# A nanobody for a PTS transporter subunit IIB

The target is the PTS mannose/fructose/sorbose transporter subunit IIB from Holdemania massiliensis.

Target sequence: MKITMARIDNRLLHGIVIAQYLPQADCQRIMVIDDEVANNPKKKEMMMFAKPDGYAASIIPLAKALENFKNSKYEGQRIFILAKTPQVFSALLEIGVPIPELIIGATDRLNEGIKLSNRAYISEEEADVCRHIQQLGTRIIVQHAPSVTPVDLSKIIH

Starting nanobody, the binder, numbered sequentially along the chain: EVQLVESGGGLVQAGGFLRLSCELRGSTLGLLNMAWFRQAPGKEREFVAGMSRNTNYAEFVKGRFTISRDNAKSTVYLQMSSLKPEDTAIYFCARAEYYGGRWSEAYAVYWGRGTQVTVSS

Co-folded model of the target and the binder:
Amino acid sequence: MKITMARIDNRLLHGIVIAQYLPQADCQRIMVIDDEVANNPKKKEMMMFAKPDGYAASIIPLAKALENFKNSKYEGQRIFILAKTPQVFSALLEIGVPIPELIIGATDRLNEGIKLSNRAYISEEEADVCRHIQQLGTRIIVQHAPSVTPVDLSKIIH
Amino acid sequence: EVQLVESGGGLVQAGGFLRLSCELRGSTLGLLNMAWFRQAPGKEREFVAGMSRNTNYAEFVKGRFTISRDNAKSTVYLQMSSLKPEDTAIYFCARAEYYGGRWSEAYAVYWGRGTQVTVSS
């Protein structure tokens, strides 16, 4: 099992992800880890309609993702993971899911907290979680779209 | 490899106090989100107190319990005062995420074995 791409995006599976990141992800499965979407049948169905043909999909809550990875459900698969917050990736790393790089693309928080880009702001609490992710060996970059020069998070927060 | 070791439980009379300790072994405590949960006989495990950058408390313990940490000792504490018989439970320390604006046992990554607290009337 291999995590080929990991991204924080407040819209999860949407235009820029589908059109620009997914073609580069080299993945078989798109995994959205988000309790709100996963537990809302209408939102889940809408997001499934956005999924391109040729990919397996999972739209699941965090607790289910942790259970499935602990049980090796995705053995041999290449996976692109989308979530809204760094807490998801911190939890995955701690149960032994290797994530070499995490992209902070876009957040619901705007104009408050720590500015990472015009599209991404994090709270002090989220910054603490990101520092922990870095300590576990994950490189964190800030990048809204593939055409944007990525900025290593270590140059923005310490 | 990573272990949570609770201690400090015991038998105490109503109105008394206890301090529970949870030592993290095999990793550094640092900025990790940590929480206390409890389970009374015949009941589901429930959130008690959580520590991220901020502290959060279940409504039933506000004003009576305080969560704190000592990074030098890699230890999280639960200071309990004004104890009531209904506080009788096994208390579990957890490495858990504060996620979606809440603490939940579903977001626990690691659990301790628990320490018994018994409050007599």
């Amino acid at each position: 099992m291999k995590i080929t791409m990991a991204r924080i995006d407040n819209r999860l599976l949407h235009g820029i992800v589908i059109a620009q990141y997914l073609p580069q992800a080299d993945c078989q499965r798109i995994m959205v880890i988000d309790d709100e979407v996963a537990n809302n049948p209408k939102k889940k169905e809408m997001m499934m309609f956005a999924k391109p043909d040729g990919y397996a999909a999972s739209i699941i809550p965090l607790a289910k993702a942790l259970e499935n990875f602990k049980n090796s459900k995705y053995e041999g698969q290449r996976i692109f993971i989308l979530a809204k917050t760094p807490q998801v990736f911190s939890a995955l790393l701690e149960i032994g899911v290797p994530i070499p790089e995490l992209i902070i693309g876009a957040t619901d928080r705007l104009n408050e907290g720590i500015k990472l880009s015009n599209r991404a702001y994090i709270s002090e609490e989220e910054a603490d979680v990101c520092r922990h992710i870095q300590q576990l060996g994950t490189r964190i970059i800030v990048q809204h779209a593939p055409s944007v020069t990525p900025v290593d998070l270590s140059k923005i927060i310490h | 490899e990573v272990q949570l070791v609770e201690s400090g439980g015991g038998l105490v009379q109503a109105g008394g106090f206890l301090r529970l300790s949870c030592e993290l072994r095999g990793s550094t405590l640092g900025l990790l989100n940590m929480a206390w949960f409890r389970q009374a006989p015949g009941k589901e495990r429930e959130f008690v107190a959580g520590m991220s950058r901020n502290t959060n408390y279940a409504e039933f313990v506000k004003g009576r319990f305080t969560i704190s940490r000592d990074n030098a000792k890699s230890t999280v504490y639960l200071q309990m005062s004004s104890l009531k018989p209904e506080d009788t439970a096994i208390y579990f320390c957890a490495r858990a995420e504060y996620y979606g604006g809440r603490w939940s046992e579903a977001y626990a990554v690691y659990w301790g074995r628990g320490t018994q607290v018994t409050v007599s009337s």

Every structure and effect on binding described here is a computed prediction, not a measurement.

## The binder's three loops

Design 1. Does L32->F + Y98->D + Y99->L help or hurt predicted binding relative to the parent, the best binder so far?

Result: It hurts badly, and the starting binder remains the parent. In the parent, CDR1 residue L32 rests against target H132. In CDR3, Y98 grazes target Q87 and E125, while Y99 lies against target D35, L62 and V88. The mutant has no reliable pose, and the three mutations cannot be judged separately.

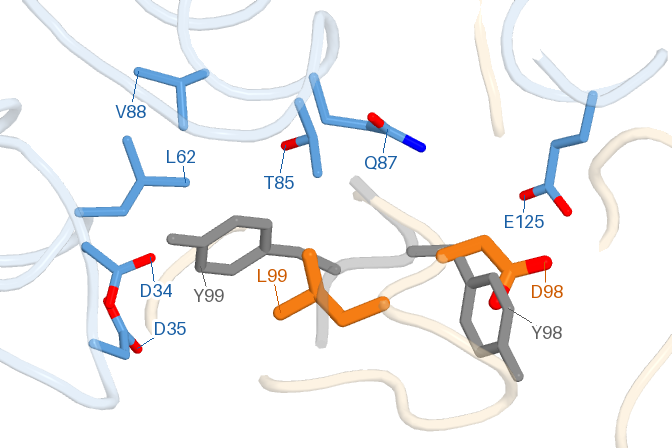
Y99->L and Y98->D overlaid on the parent's pose near target D35, L62, Q87, V88 and E125, with old side chains gray, new ones orange and target residues blue. Here and below, any dashes link polar atoms that lie close in one sampled model; some don't hold up in repeat predictions, and the text doesn't count them.

Design 2. Is the predicted effect of L32->G + S52->H + Y107->E on affinity enhancing, neutral or detrimental?

Result: Strongly detrimental. Glycine removes the side chain that meets target H132. CDR2 residue S52 hydrogen-bonds to target E125, and CDR3 residue Y107 to target D35, where a glutamate might be repelled. These are only possible causes, since the mutant cannot be placed with confidence.

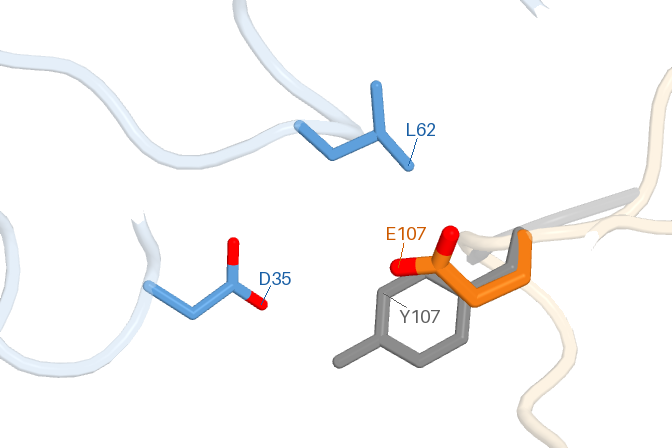
Y107->E overlaid on the parent's pose, with target D35 and L62.

Design 3. Is modelled binding worse or better with Y98->R?

Result: Worse. An arginine might seem a good match for nearby target E125, yet the pose becomes uncertain. The tyrosine's faint contacts with target Q87 and E125 do not explain the loss.

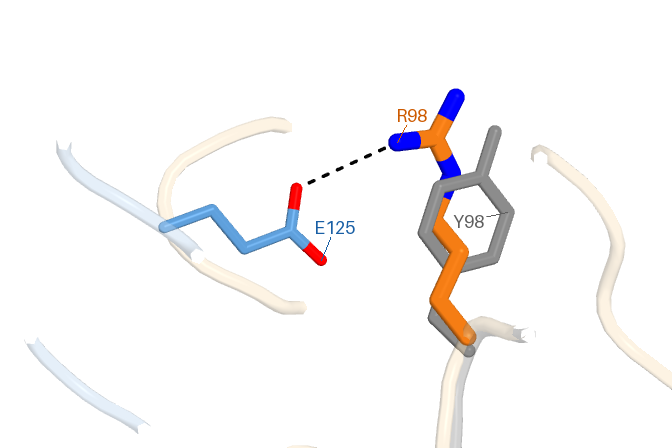
Y98->R with target E125.

Design 4. In the model, does N33->I + R53->K tighten or loosen the complex?

Result: It loosens the complex greatly, leaving no dependable pose. N33 in CDR1 only brushes target E125 and V129. R53 in CDR2 forms salt bridges with target E124 and D128 and hydrogen-bonds to the E124 backbone. Lysine keeps the charge but lacks arginine's broad hydrogen-bonding group, although the isoleucine could equally be responsible.

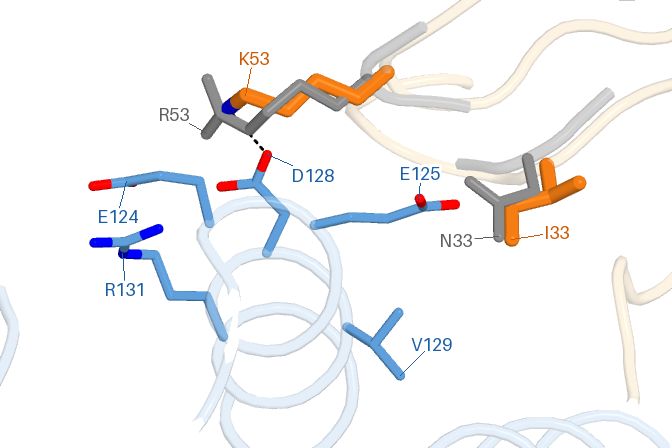
R53->K and N33->I with target E124, E125, D128, V129 and R131.

## The patch around target D35, L62 and V88

Design 5. Is predicted binding lower or higher after L31->N + Y99->K + Y107->V?

Result: Much lower, with no settled pose. In the parent, L31 of CDR1 leans on target D128. Besides altering that contact, the mutations remove the Y99 ring from target L62 and V88, along with the Y107 hydroxyl that bonds to target D35. Any of these could contribute.

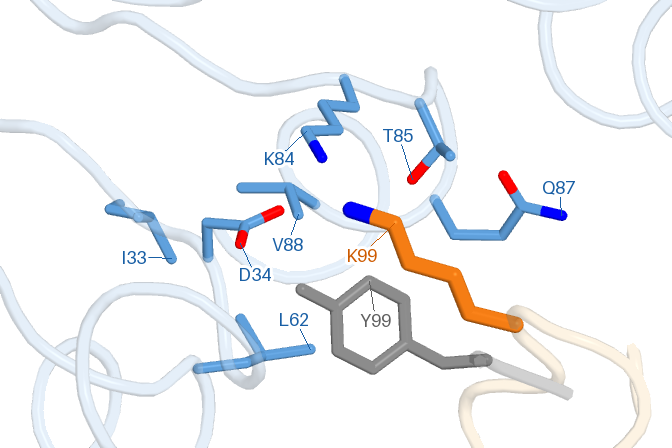
Y99->K overlaid on the parent's pose, with target D34, L62, Q87 and V88.

Design 6. Is a gain, a loss or no change predicted from L31->F + Y99->F?

Result: A large loss. Phenylalanine keeps the ring at binder position 99 and drops only the hydroxyl, yet no trustworthy pose emerges. The hydroxyl may matter beside target D35, or a ring at binder position 31 may fit poorly against target D128.

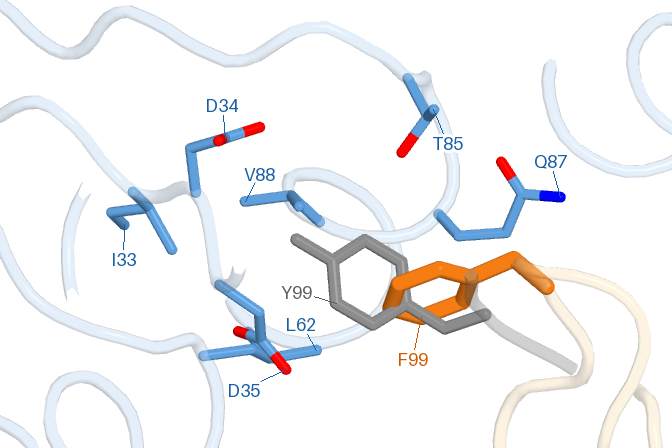
Y99->F with target D35, L62, Q87 and V88.

Design 7. Does Y99->R help or hurt modelled binding?

Result: It hurts greatly, and this single mutation is enough to leave the pose unresolved. Arginine could in principle pair with target D35, but target L62 and V88 are hydrophobic. Tyrosine probably suits this mixed patch because it offers both a nonpolar face and a polar tip.

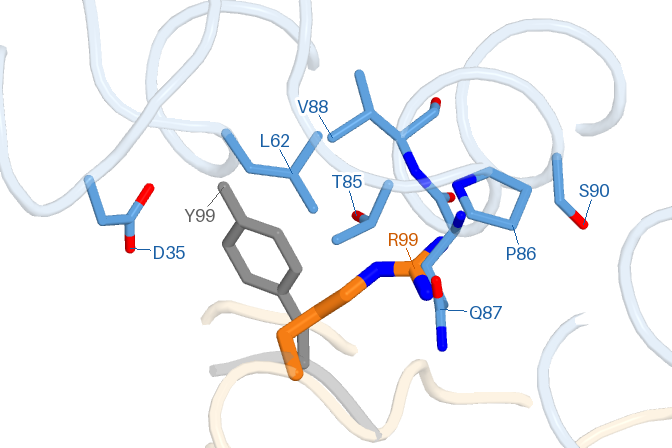
Y99->R overlaid on the parent's pose, with target D35, L62, Q87 and V88.

## The acidic helix around target E125

Design 8. How is the predicted effect of R53->L best classified: enhancing, neutral or detrimental?

Result: Highly detrimental, with no credible pose. Leucine cannot reproduce the salt bridges to target E124 and D128 or donate a side-chain hydrogen bond. Those attractions apparently outweigh any cost of holding the arginine near the like charge of target R131.

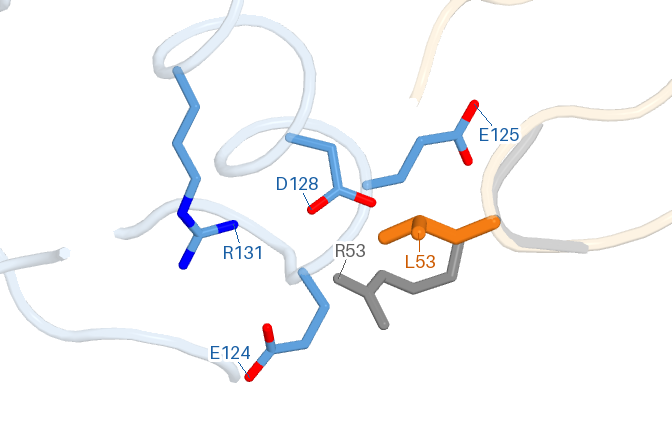
R53->L overlaid on the parent's pose, with target E124, E125, D128 and R131.

Design 9. With S52->K + Y107->K, is binding expected to be worse or better?

Result: Far worse. Both lysines replace hydroxyl-bearing residues that bond to acidic partners, target E125 and D35 respectively. The charges look complementary, but the binder finds no clear position. A long lysine may not fit where a small serine does, though neither mutation is tested alone.

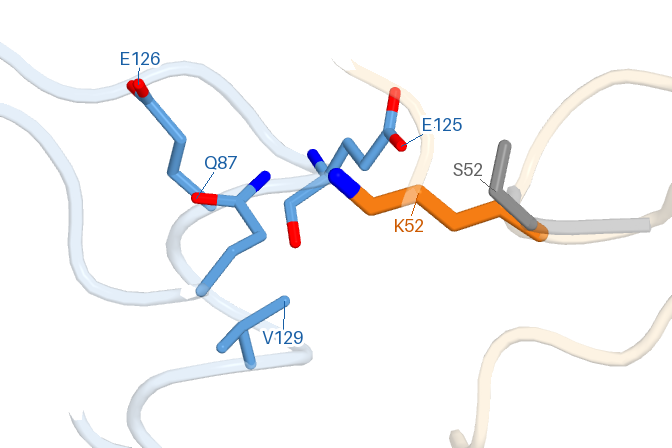
S52->K overlaid on the parent's pose, with target Q87, E125, E126 and V129.

Design 10. Does R53->L + Y99->P + Y110->F tighten or loosen the modelled complex?

Result: It loosens it severely, and the pose is again unreliable. R53->L is already damaging alone. Proline also removes the ring facing target L62 and V88, and phenylalanine lacks the hydroxyl of CDR3 residue Y110, which hydrogen-bonds to the backbone of target E94. Their added cost is unknown.

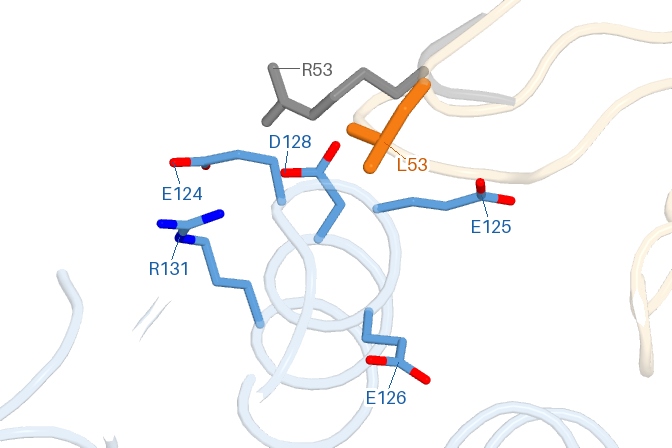
R53->L overlaid on the parent's pose, with target E124, E125, E126, D128 and R131.

Design 11. After N33->H, is computed binding lower or higher?

Result: Much higher, and this design becomes the parent. Where asparagine merely skims target E125 and V129, histidine hydrogen-bonds to E125, perhaps because its ring carries a donor farther out.

The interface also shifts, with binder L29 settling against target H132 and L136. Binder L31 loses its contact with target D128, S52 its packing on target E125, and R95 its hydrogen bond to target S90. The gain may reflect this rearrangement as well as the new bond.

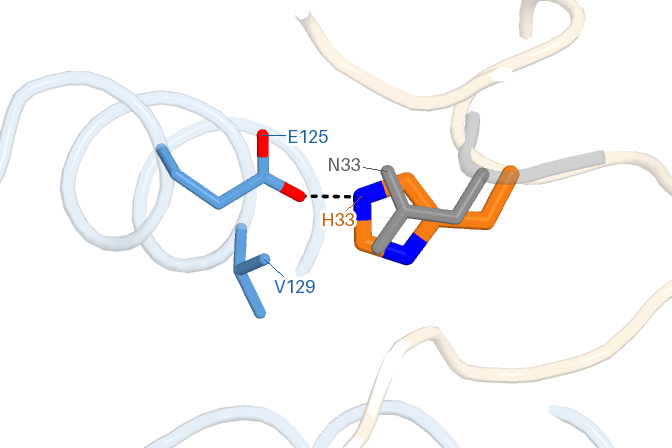
N33->H with target E125 and V129.

## The helical face around target E94

Design 12. Does the model give a gain, a loss or no change for E97->Y + A106->D + Y107->F, all in CDR3?

Result: A gain, and all three mutations pass into the new parent. Binder E97 touches target Q87 and hydrogen-bonds to target S90. Tyrosine keeps those contacts, extends across target A91 and E94, and hydrogen-bonds to E94, an acidic residue unlikely to welcome a glutamate.

Binder D106 meets target A63 more fully than alanine does. F107 gives up the hydrogen bond to target D35, but binder Y99 now makes one, and binder R95 packs against target E94. Y97 has the clearest new contacts, but the gain belongs to the set.

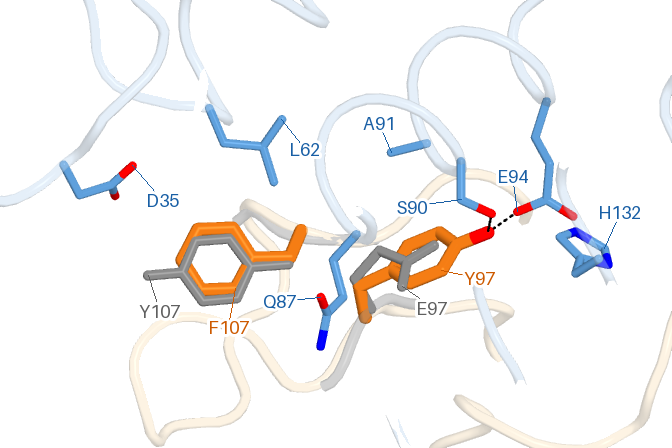
E97->Y and Y107->F with target D35, L62, Q87, S90, A91 and E94.

Design 13. Is L29->W + V109->L predicted to help or hurt?

Result: It helps, and both mutations are carried into the next parent. In CDR1, W29 meets the same target residues as the leucine, E94, H132 and L136, with a broader surface. In CDR3, L109 keeps target A91 and E94 while exchanging I95 for L66. Binder R95 and Y110 lose their packing against E94. The larger hydrophobic side chains may fill the space better, but their shares cannot be separated.

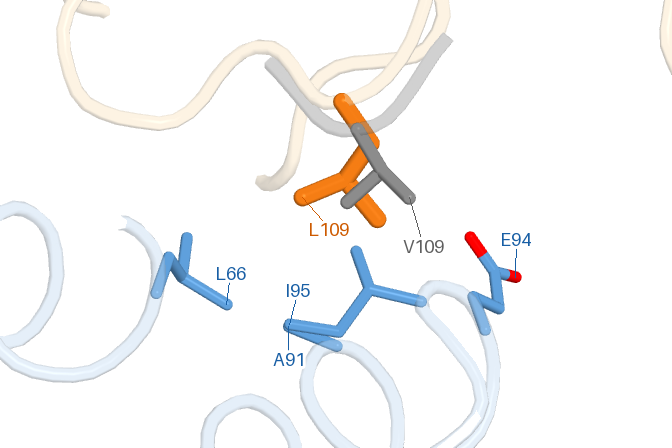
V109->L with target L66, A91, E94 and I95.

Design 14. Is L32->E + S52->G + Y97->W enhancing, neutral or detrimental to modelled affinity?

Result: Severely detrimental, with no convincing pose, so design 13 remains the parent. Binder L32 now lies against target D128, V129 and H132, so glutamate would put a negative charge beside an aspartate. Glycine loses the hydroxyl that bonds to target E125, and tryptophan may not preserve the bonds from Y97 to target S90 and E94. Each is a plausible liability.

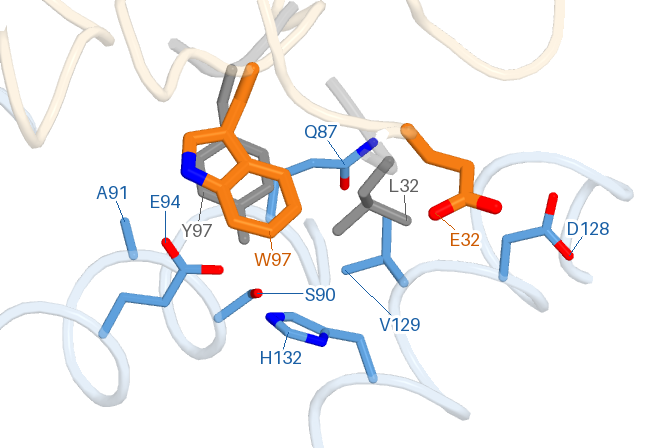
Y97->W and L32->E with target S90, A91, E94, D128, V129 and H132.

## Contacts across the interface

Design 15. Is predicted binding worse or better with W29->L + R53->Y + Y99->V?

Result: Much worse, and the pose is in doubt. Binder position 29 reverts to a smaller side chain at target H132 and L136. Tyrosine cannot form salt bridges with target E124 and D128, and valine cannot hydrogen-bond to target D35. The outcome fits the earlier losses at binder positions 53 and 99 but says little about the reversion.

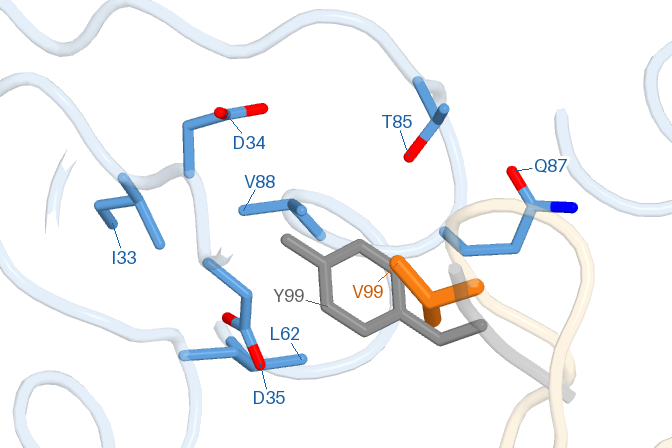
Y99->V with target D35, L62, Q87 and V88.

Design 16. Is the computed complex tightened or loosened by R53->G + D106->L?

Result: Loosened. Glycine forfeits the salt bridges to target E124 and D128 and scarcely reaches target E125, while L106 still rests on target A63. Binder L109 picks up target I95, but L32 loses target H132, H33 its hydrogen bond to target E125, and Y98 a backbone hydrogen bond to target Q87. Losing the arginine is the likelier cause, though it is not isolated here.

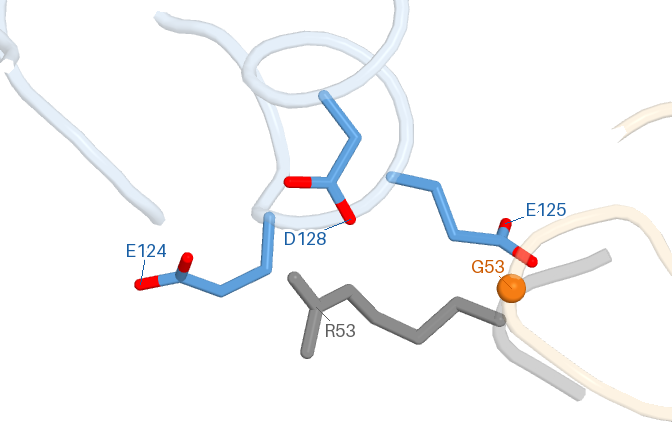
R53->G with target E124, E125 and D128.

Design 17. Does Y97->H leave predicted binding lower or higher?

Result: Far lower. Histidine still touches target A91 and hydrogen-bonds to target E94, but it loses the packing against target Q87, S90 and E94 and the hydrogen bond to S90. This single mutation suggests that the helix needs tyrosine's reach and surface, which a smaller polar ring cannot supply.

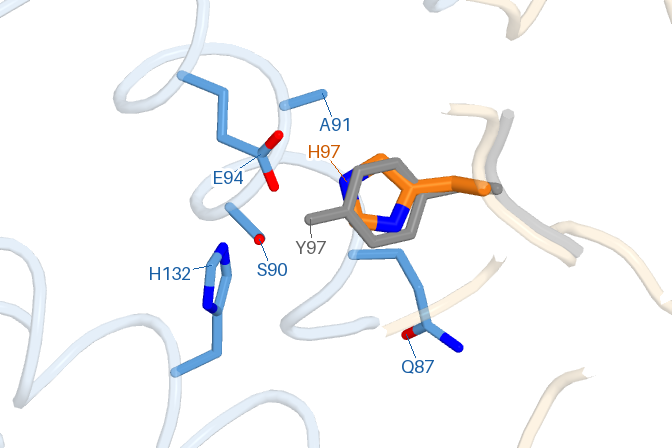
Y97->H with target Q87, S90, A91, E94 and H132.

Design 18. Should R102->S bring a gain, a loss or no change in the model?

Result: A loss. This CDR3 arginine only just reaches target D35, and serine makes no persistent contact with the target. So slight a difference hardly explains the outcome, though longer-range attraction to the aspartate or an effect on loop shape might.

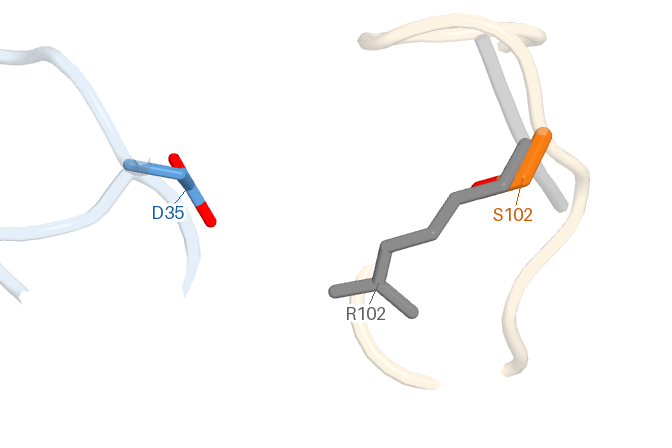
R102->S with target D35.

## What this target wants from a binder

The best binder overall is design 13, which carries L29->W + N33->H + E97->Y + A106->D + Y107->F + V109->L. Its interface is modelled with confidence, and it is predicted to bind far better than the starting nanobody.

Final sequence: EVQLVESGGGLVQAGGFLRLSCELRGSTWGLLHMAWFRQAPGKEREFVAGMSRNTNYAEFVKGRFTISRDNAKSTVYLQMSSLKPEDTAIYFCARAYYYGGRWSEDFALYWGRGTQVTVSS

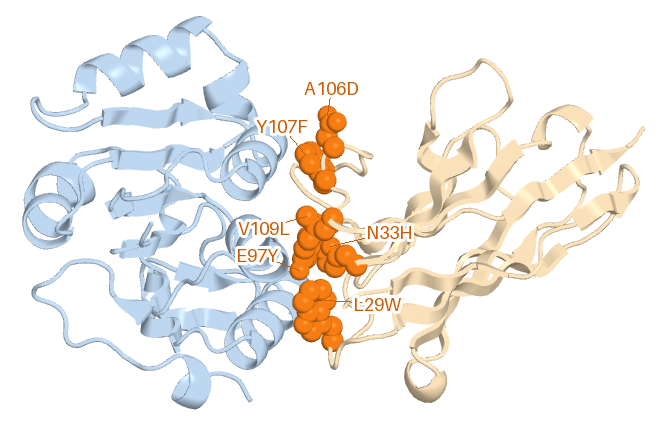
The final complex, with the target pale blue, the binder pale orange and side chains that differ from the start as orange spheres.

Along the target's acidic helix, the predictions favor an arginine at binder position 53 to pair with target E124 and D128, and a histidine at 33 to hydrogen-bond to target E125. They also favor tyrosines at binder positions 97 and 99, the first spanning target Q87, S90, A91 and E94, the second covering target L62 and V88 while bonding to D35. Single mutations support each of these choices.

The evidence is less direct for the rest. The favored model uses hydrophobic side chains at binder positions 29 and 32 around target H132, and at 109 against target L66 and A91. Binder S52 supplies a small donor to target E125, while R95 forms a salt bridge with target E94 and Y110 bonds to its backbone.

The predictions argue against removing the charge at binder position 53, shrinking Y97 or replacing Y99. Even the lightly touching Y98 and R102 are costly to change in the ways tried. Acidic side chains beside the target's own acids look risky, but positive charge alone is no remedy, since every design that introduces a lysine or arginine is predicted to bind worse.